Reworking a minibinder against a Synechococcales nucleotidyltransferase domain protein

The target, a nucleotidyltransferase domain-containing protein from Synechococcales, or possibly one domain of it: MAPLDPHHAVLRRQWAAEVRQLEQRRLQLLSAAAEAAGCLRRRWPCLKEVWLFGSVLESKRFRRHSDIDLAVEGLAPADQSEAMGLVEQVLDRNLETAGEPGCSIDLVRLEDLDPHWRQRIRQRALQLA

The starting binder, 85 residues long: HHEEERAELAISIAYQLIQIAIQILQNASKGNGGHHDADDKDVSVKSKFSSNSSARRALIILIQFLAKFLQKLAEEEEEEEDDDQ

Structure prediction before any mutation:
């Protein structure tokens, strides 16, 4: 082991910066998802609930290519494509402003899930709206 | 100079506040996850505390503000390092 290798010090600083950047991306996506939930409620005022779930809630599970997972109650099936597009637009704007690459989105209707999955999502998810 | 120490402290505090806010929101969701038909009281208590919805909105706004604050600090640090080189 070379205890005074300056190249090791440089690599250590770069690694720490990458860890901070990943955590910043996670928090930026959390913030953008909250904004998207507000946009969804304004577009469809009859929405009952909007939930965020998945790895974005957990620093240990989150990766740079992780998806944003949203669950909604009160959205008609015919509106699901438009709702996903609205969320994508909000996330794309936020990530572009932050200089971050894009993110994949999964949006599910709670009504389409069996009761056990609905319960598990609600127990582990964060209600945005 | 102590500017780096102040920035690191501000980042640490902002991150801790975000984590606390997330934890408060998640704990409130667990209490709201009740679904038993015998839990009419839980539904009534939730409607009586309409400020819970206002508190949720306030915590989400706080998270969004702090996340933007952290982003701006990170951008300023990168610009300062580039200028010094």
């Amino acid at each position: 082991m070379a205890p005074l290798d300056p190249h090791h010090a440089v690599l250590r600083r770069q690694w720490a910066a990458e860890v901070r950047q990943l955590e910043q991306r996670r928090l930026q996506l959390l913030s953008a998802a909250a904004e998207a939930a507000g946009c969804l409620r304004r577009r469809w005022p009859c929405l009952k609930e909007v939930w965020l779930f998945g790895s974005v809630l957990e620093s240990k599970r989150f990766r740079r290519h992780s998806d944003i997972d949203l669950a909604v109650e009160g959205l008609a099936p015919a509106d699901q494509s438009e709702a996903m597009g609205l969320v994508e637009q909000v996330l794309d704007r936020n990530l572009e402003t932050a200089g971050e690459p894009g993110c994949s989105i999964d949006l599910v209707r709670l009504e389409d899930l069996d009761p056990h999955w609905r319960q598990r999502i609600r127990q582990r998810a964060l209600q945005l709206a | 100079h102590h500017e780096e120490e102040r920035a690191e402290l501000a980042i640490s505090i902002a991150y801790q506040l975000i984590q606390i806010a997330i934890q408060i929101l998640q704990n409130a969701s667990k209490g709201n996850g009740g679904h038993h038909d015998a839990d009419d009281k839980d539904v009534s208590v939730k409607s009586k505390f309409s400020s819970n919805s206002s508190a949720r909105r306030a915590l989400i706004i706080l998270i969004q503000f702090l996340a933007k604050f952290l982003q701006k600090l990170a951008e300023e640090e990168e610009e300062e390092e580039d200028d010094d080189q």

The site on the target ran along a helix from R20 to E35. It also took in helical residues L57, N94, T97 and A98, strand residues W51 and L126 to L128, and loop residues G99 and A125. All structures and outcomes here were computed, and none was measured in a lab.

Each variant was built on the best design so far, the current lead, and compared with it. The starting binder held that role first, though it could not be placed reliably on the target, so its residues had no contacts to describe.

The first variant combined S29->W and K30->Y in the binder's first helix, H35->L in a loop and Q64->E in the third helix. After these substitutions, predicted affinity was lower. The added aromatic side chains brought no settled binding position, and the variant was dropped.

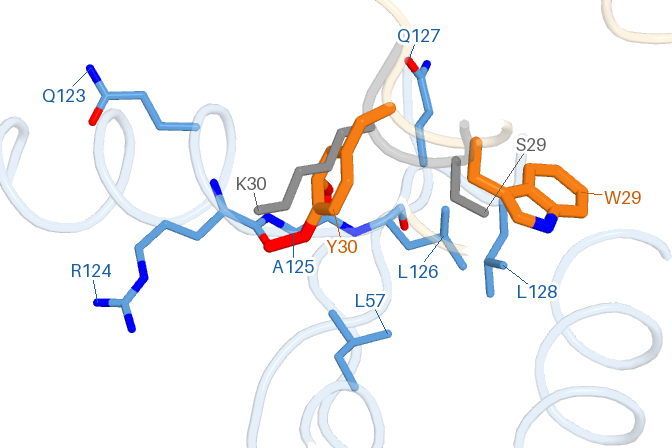
S29->W and K30->Y near target L57 and Q123 to L128, with the designs superimposed, old side chains gray, new ones orange and target residues blue. Each close-up shows one of several predicted models, with close polar atoms joined by dashes; the discussion ignores those that don't recur across predictions.

Next came S29->M in the first helix, with I60->L, A74->E and E78->A in the third. The modelled interaction suffered. Again no dependable complex emerged, so there were no contacts to explain the decline.

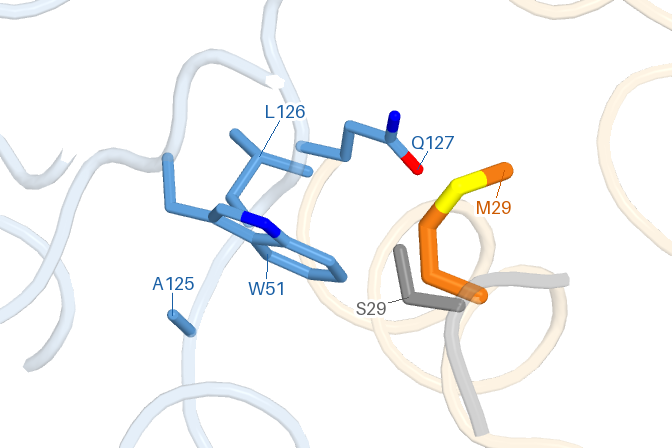
S29->M with target W51, A125, L126 and Q127.

Y15->K in the first helix was paired with L70->Q in the third. The change seemed to hurt predicted binding. Both substitutions gave up hydrophobic surface, but with the binder still unplaced, that was only a possible cause.

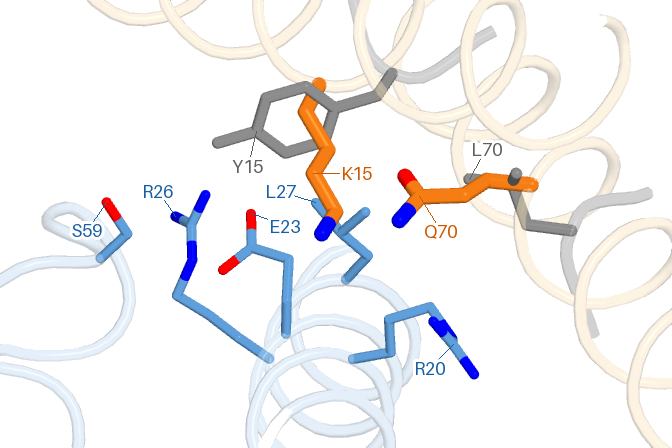
Y15->K and L70->Q with target R20, E23, R26, L27 and S59.

Another variant put I18->R, I22->D and K30->M in the first helix and Q71->D in the third. In a word, the prediction was worse. Its position remained uncertain too, and charging two hydrophobic positions may have removed surface useful for docking.

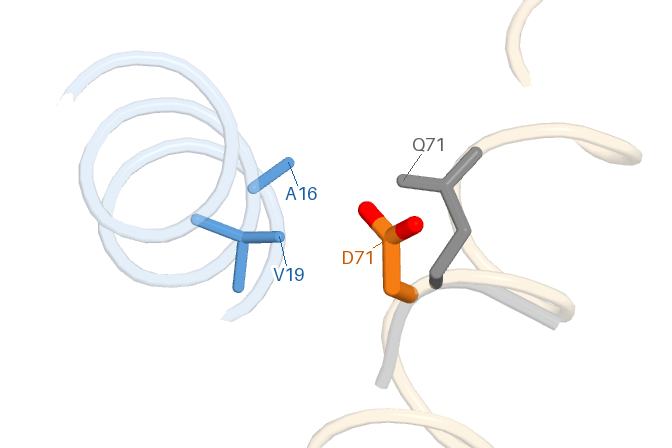
Q71->D near target A16 and V19, with the designs superimposed.

I22->L and S29->Q in the first helix were then tried with R57->E and A67->G in the third. Predicted affinity was far higher, and the binder now sat in a well-defined position. Its L22 rested against target L30, and its Q29 hydrogen-bonded to the backbone of target A125. Binder G67 only grazed target S31, while binder E57 had no lasting contact. Leucine plausibly suited the hydrophobic patch, and glutamine reaches farther than serine, but no substitution could be credited alone. All four were carried forward in the current lead.

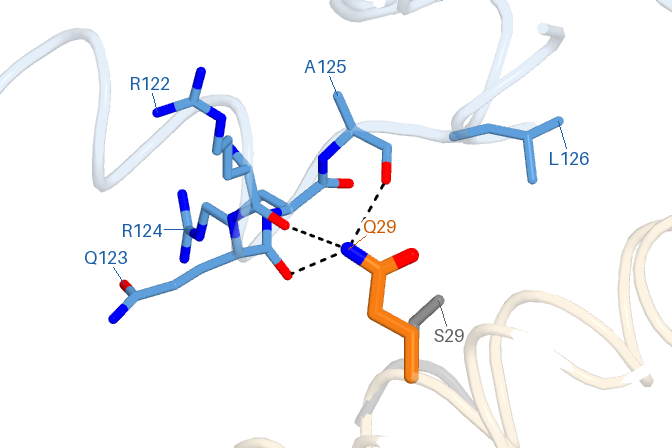
S29->Q beside target R122 to L126, with the designs superimposed.

The next set was L25->I, I60->N, Q71->K and E78->K. Binder L25 had lain against target L126, and binder I60 against target L128. Binder Q71 had met target N94 and T97, while binder E78 skimmed target E96 and T97. The computed interaction suffered badly, and the binder lost its defined position. Disturbing both hydrophobic contacts with the target's strand was a likely cause.

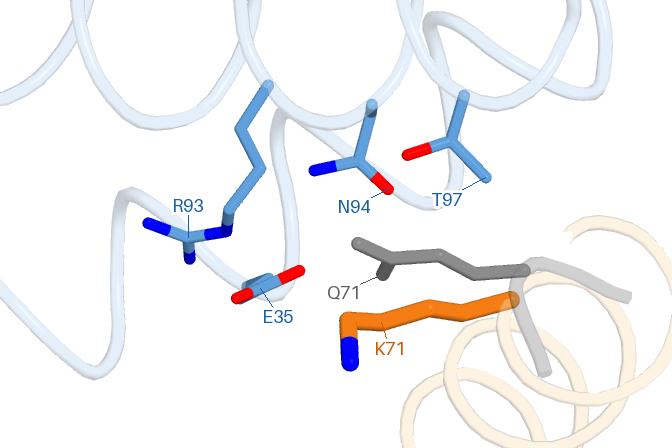
Q71->K near target E35, R93, N94 and T97, with the designs superimposed.

K68->Y and A74->Q altered the third helix, where K68 had no stable partner and A74 sat against target T97. The pair seemed to hurt in the model. The tyrosine found no partner either, and the glutamine just brushed target A98. Binder Y15 also lost a hydrogen bond to target Q28. Perhaps alanine's small size had allowed a closer fit, but the current lead was kept either way.

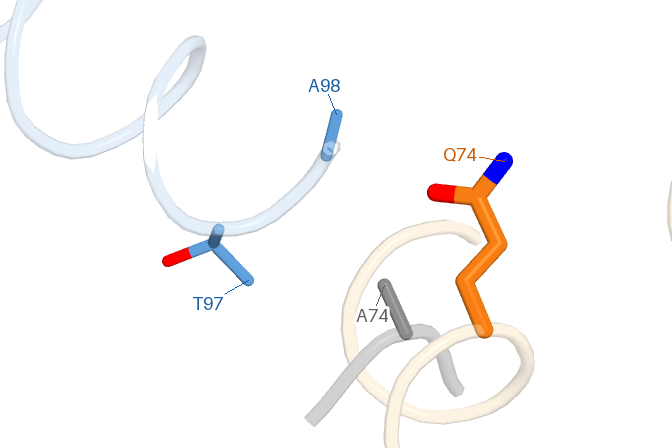
A74->Q with target T97 and A98.

Y15->M and Q64->I followed. The binder's tyrosine had leaned on target Q24, L27 and Q28, hydrogen-bonding to the last. Its glutamine had touched target A34 and bonded to that residue's backbone. The one-word prediction was better. Binder M15 lay across target E23, Q24 and L27, and binder I64 covered target A34 and E35. The backbones of binder I63 and I64 both hydrogen-bonded to target S31. Binder Q29 added contact with target L126 and a bond to the backbone of target Q127. In exchange, binder Q19 left target L27, and binder Q26 lost its bond to the backbone of target L57.

The two nonpolar side chains may have let the helices settle more snugly, since even glutamate and glutamine offer carbon stems to pack against. Both substitutions joined the current lead.

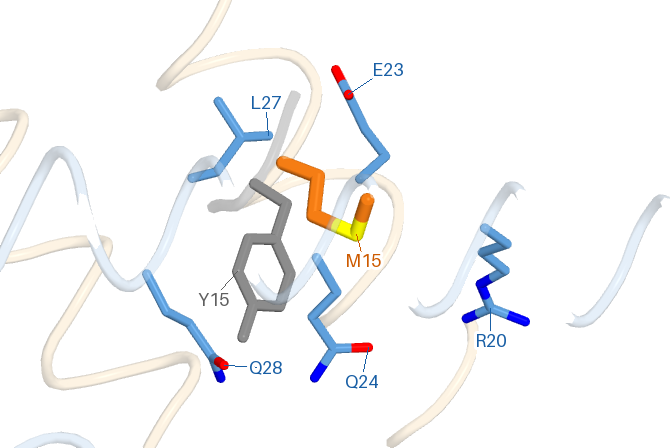
Y15->M with target R20, E23, Q24, L27 and Q28.

I11->V, I60->Q, G67->D and Q71->L came together. Binder I11 had lightly touched target R20 and Q24, binder I60 had met target L128, and binder G67 had grazed target S31. Binder Q71 had contacted target N94 and T97, with a hydrogen bond to N94. Predicted affinity was far lower, with no reliable complex. A second polar replacement for I60 raised suspicion there, though aspartate at binder position 67 could also have crowded the target helix.

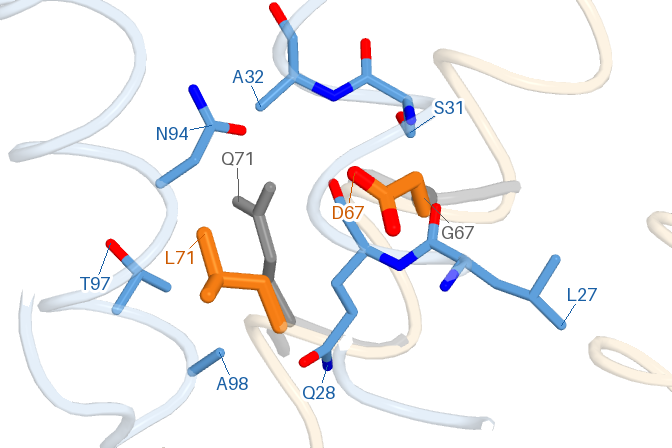
Q71->L and G67->D near target L27, Q28, S31, A32, N94, T97 and A98, with the designs superimposed.

The following variant carried E8->Q, R56->Y, I63->Y and E78->N. The backbone of binder E8 had bonded to target R20, and binder R56 had bonded to the backbone of target Q127. Binder I63 had nestled against target L30 and S31, and binder E78 had only brushed target G99. The modelled interaction suffered heavily, and the docking became uncertain. Tyrosine may have been too bulky in place of I63, or unable to reproduce the bond made by R56.

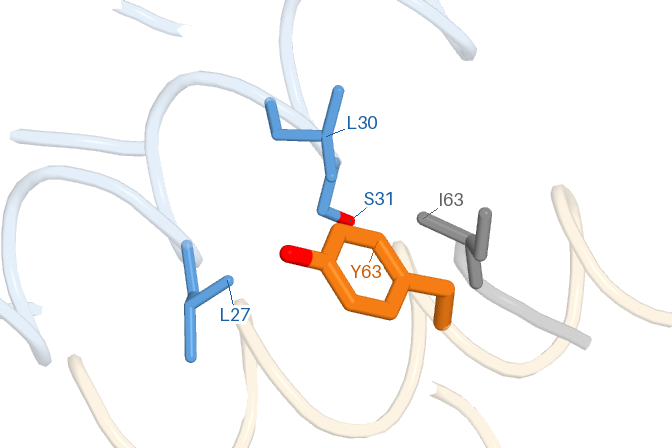
I63->Y near target L27, L30 and S31, with the designs superimposed.

I11->N, Q29->S, G67->H and E75->T touched both contacting helices. Binder I11 and G67 had only their light contacts, Q29 had held the target's A125 to Q127 stretch, and E75 had rested on target T97. The changes seemed to hurt predicted binding greatly, leaving no clear binding position. Serine was probably too short to make glutamine's backbone bonds, and histidine may not have fitted where glycine had.

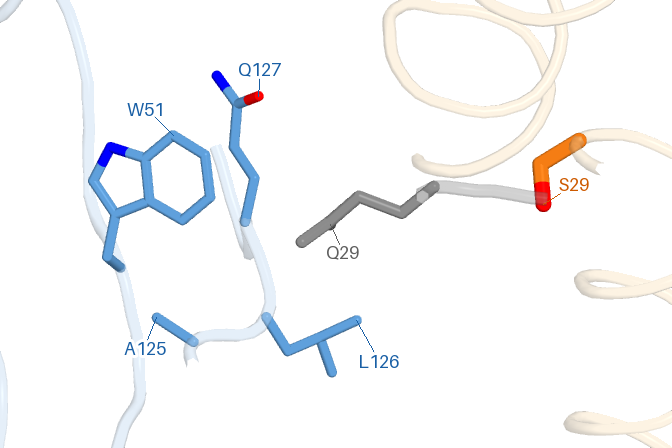
Q29->S near target W51, A125, L126 and Q127, with the designs superimposed.

Q19->T was paired with Q71->K. Binder Q19 had hydrogen-bonded to target R26, and binder Q71 to target N94. The prediction, in a word, was neutral. The threonine lightly touched target E23 and L27, and the lysine still lay against target N94. Both hydrogen bonds were gone, suggesting that neither was essential. The current lead stayed.

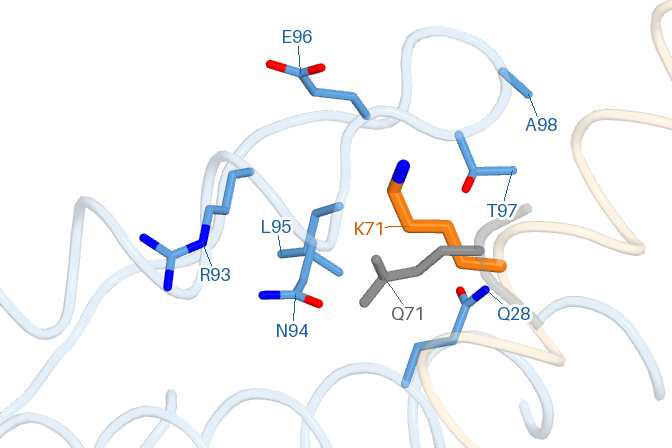
Q71->K with target Q28 and R93 to A98.

Q71->K appeared again with A10->G, at a first-helix position with no consistent target contact. Predicted affinity was about the same. The glycine made no contact either, and the lysine again met target N94. This tolerance suggested that the earlier collapse involving Q71->K owed more to its companion substitutions.

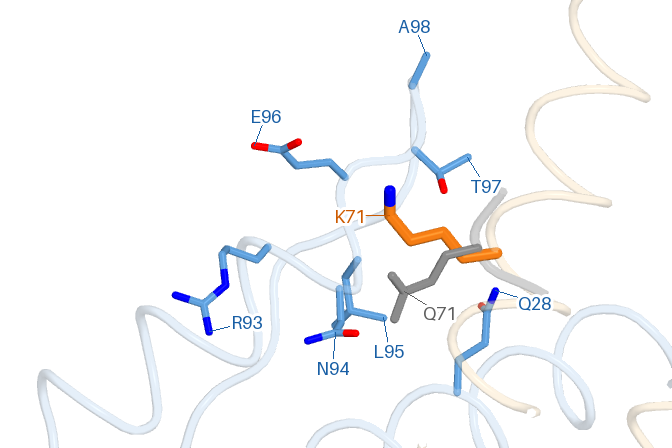
Q71->K, from the variant with A10->G, with target Q28 and R93 to A98.

E8->Q and Q71->S changed the binder residues that had bonded to target R20 and N94, respectively. The computed interaction was essentially unaffected. Binder Q8 kept only a faint contact with target R20, while binder S71 bonded to target Q28 and touched target A98. A small polar residue apparently could find substitute partners here. Neither substitution was kept.

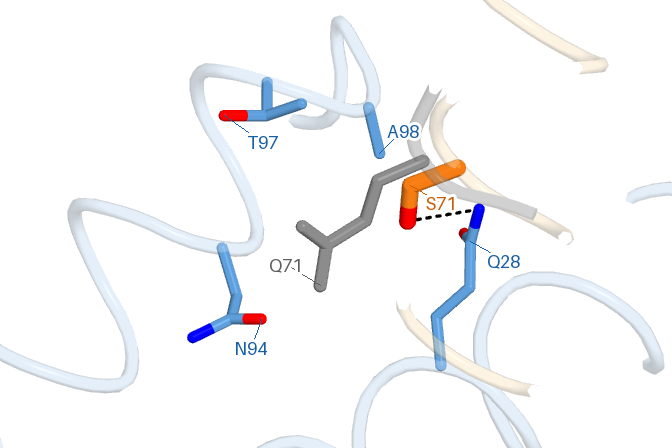
Q71->S with target Q28, N94, T97 and A98.

M15->Q and I18->N were combined with E75->Q and E78->R. Binder M15 had covered target E23, Q24 and L27, and binder I18 had also pressed on that leucine. Binder E75 had met target T97, with binder E78 at the edge of target G99. The set seemed to hurt badly in the prediction. Binder Q15 and N18 both still touched target L27, but target Q24 was no longer covered from position 15. Binder Q75 only skimmed target T97, while binder R78 bonded to the backbones of target T97 and A98. Binder Q19 lost its bond to target R26, and binder L70 left target Q28. The new bonds probably could not pay for surrounding a leucine with polar amides.

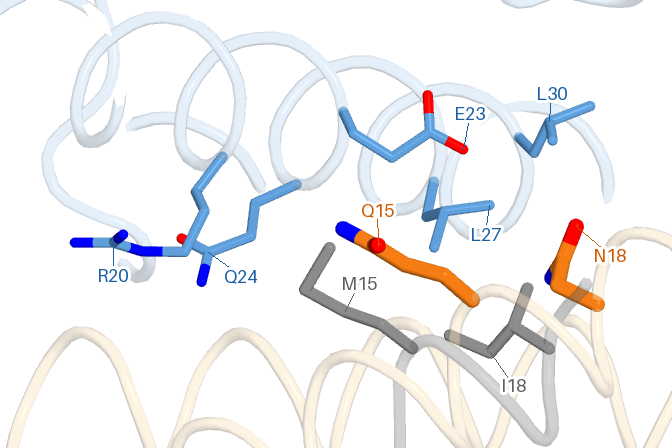
M15->Q and I18->N with target R20, E23, Q24, L27 and L30.

M15->L and L25->F replaced the binder's contacts with target E23, Q24 and L27 at one end and target L126 at the other. In a word or two, the prediction was much worse, and the binder could no longer be placed with confidence. Both replacements were hydrophobic, so shape was the likely problem. Leucine branches where methionine is slender, and phenylalanine needs more room than leucine.

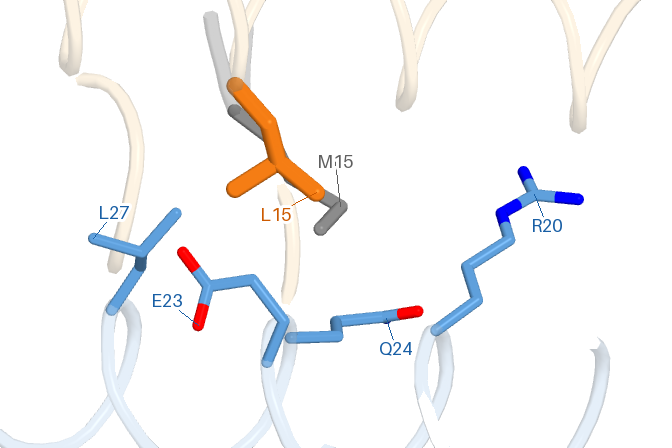
M15->L near target R20, E23, Q24 and L27, with the designs superimposed.

I64->L and Q71->L changed the third helix, where I64 had covered target A34 and E35 and bonded through its backbone to target S31, and Q71 had engaged target N94 and T97. Predicted affinity was far lower. Binder L64 kept the packing but lost the bond, binder L71 shifted to target A98, and binder Q29 lost its packing against target L126. Either an altered helix fit or a greasy residue in polar surroundings could have been responsible.

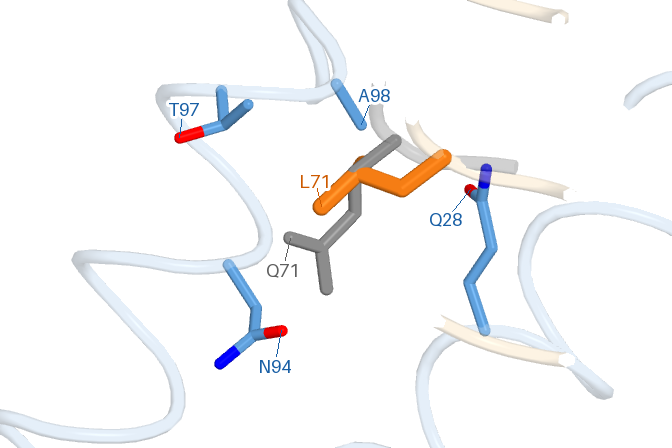
Q71->L with target Q28, N94, T97 and A98.

The best design overall was therefore the one carrying Y15->M, I22->L, S29->Q, R57->E, Q64->I and A67->G. It was predicted to bind far better than the start, through a confidently modelled interface that also included a salt bridge from binder K68 to target E35.

Its sequence: HHEEERAELAISIAMQLIQIALQILQNAQKGNGGHHDADDKDVSVKSKFSSNSSAREALIILIIFLGKFLQKLAEEEEEEEDDDQ

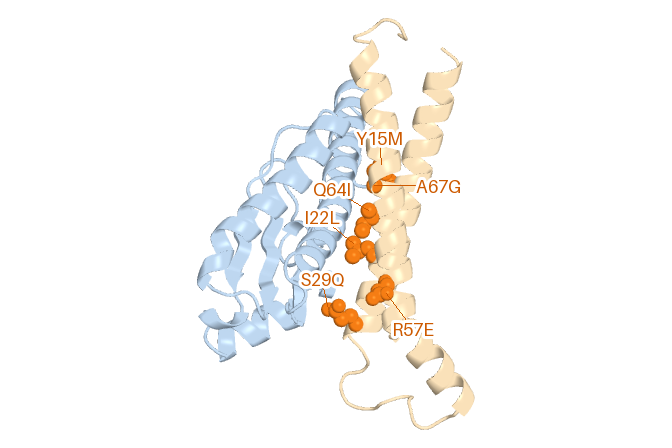
The final complex, with the target pale blue, the binder pale orange and side chains that differ from the start as orange spheres.

For this target, the predictions favored well-fitted nonpolar side chains along the helix from E23 to E35, supplied by binder M15, I18, L22, I63 and I64. They also favored binder L25 and I60 against target L126 and L128, with the long polar side chains of binder Q29 and R56 reaching the nearby target backbone. Binder position 71 accepted glutamine, lysine or serine, and the hydrogen bonds from binder positions 8 and 19 looked dispensable.

Because substitutions came in groups, the warnings are inferences. The predictions argued against polar residues at binder positions 15, 18 and 60, aromatic rings at 25 and 63, a short side chain at 29, a larger or charged replacement for glycine at 67, and leucine at 71. Even swaps between similar hydrophobic residues appeared in heavy predicted losses, so shape seemed to matter along with chemistry.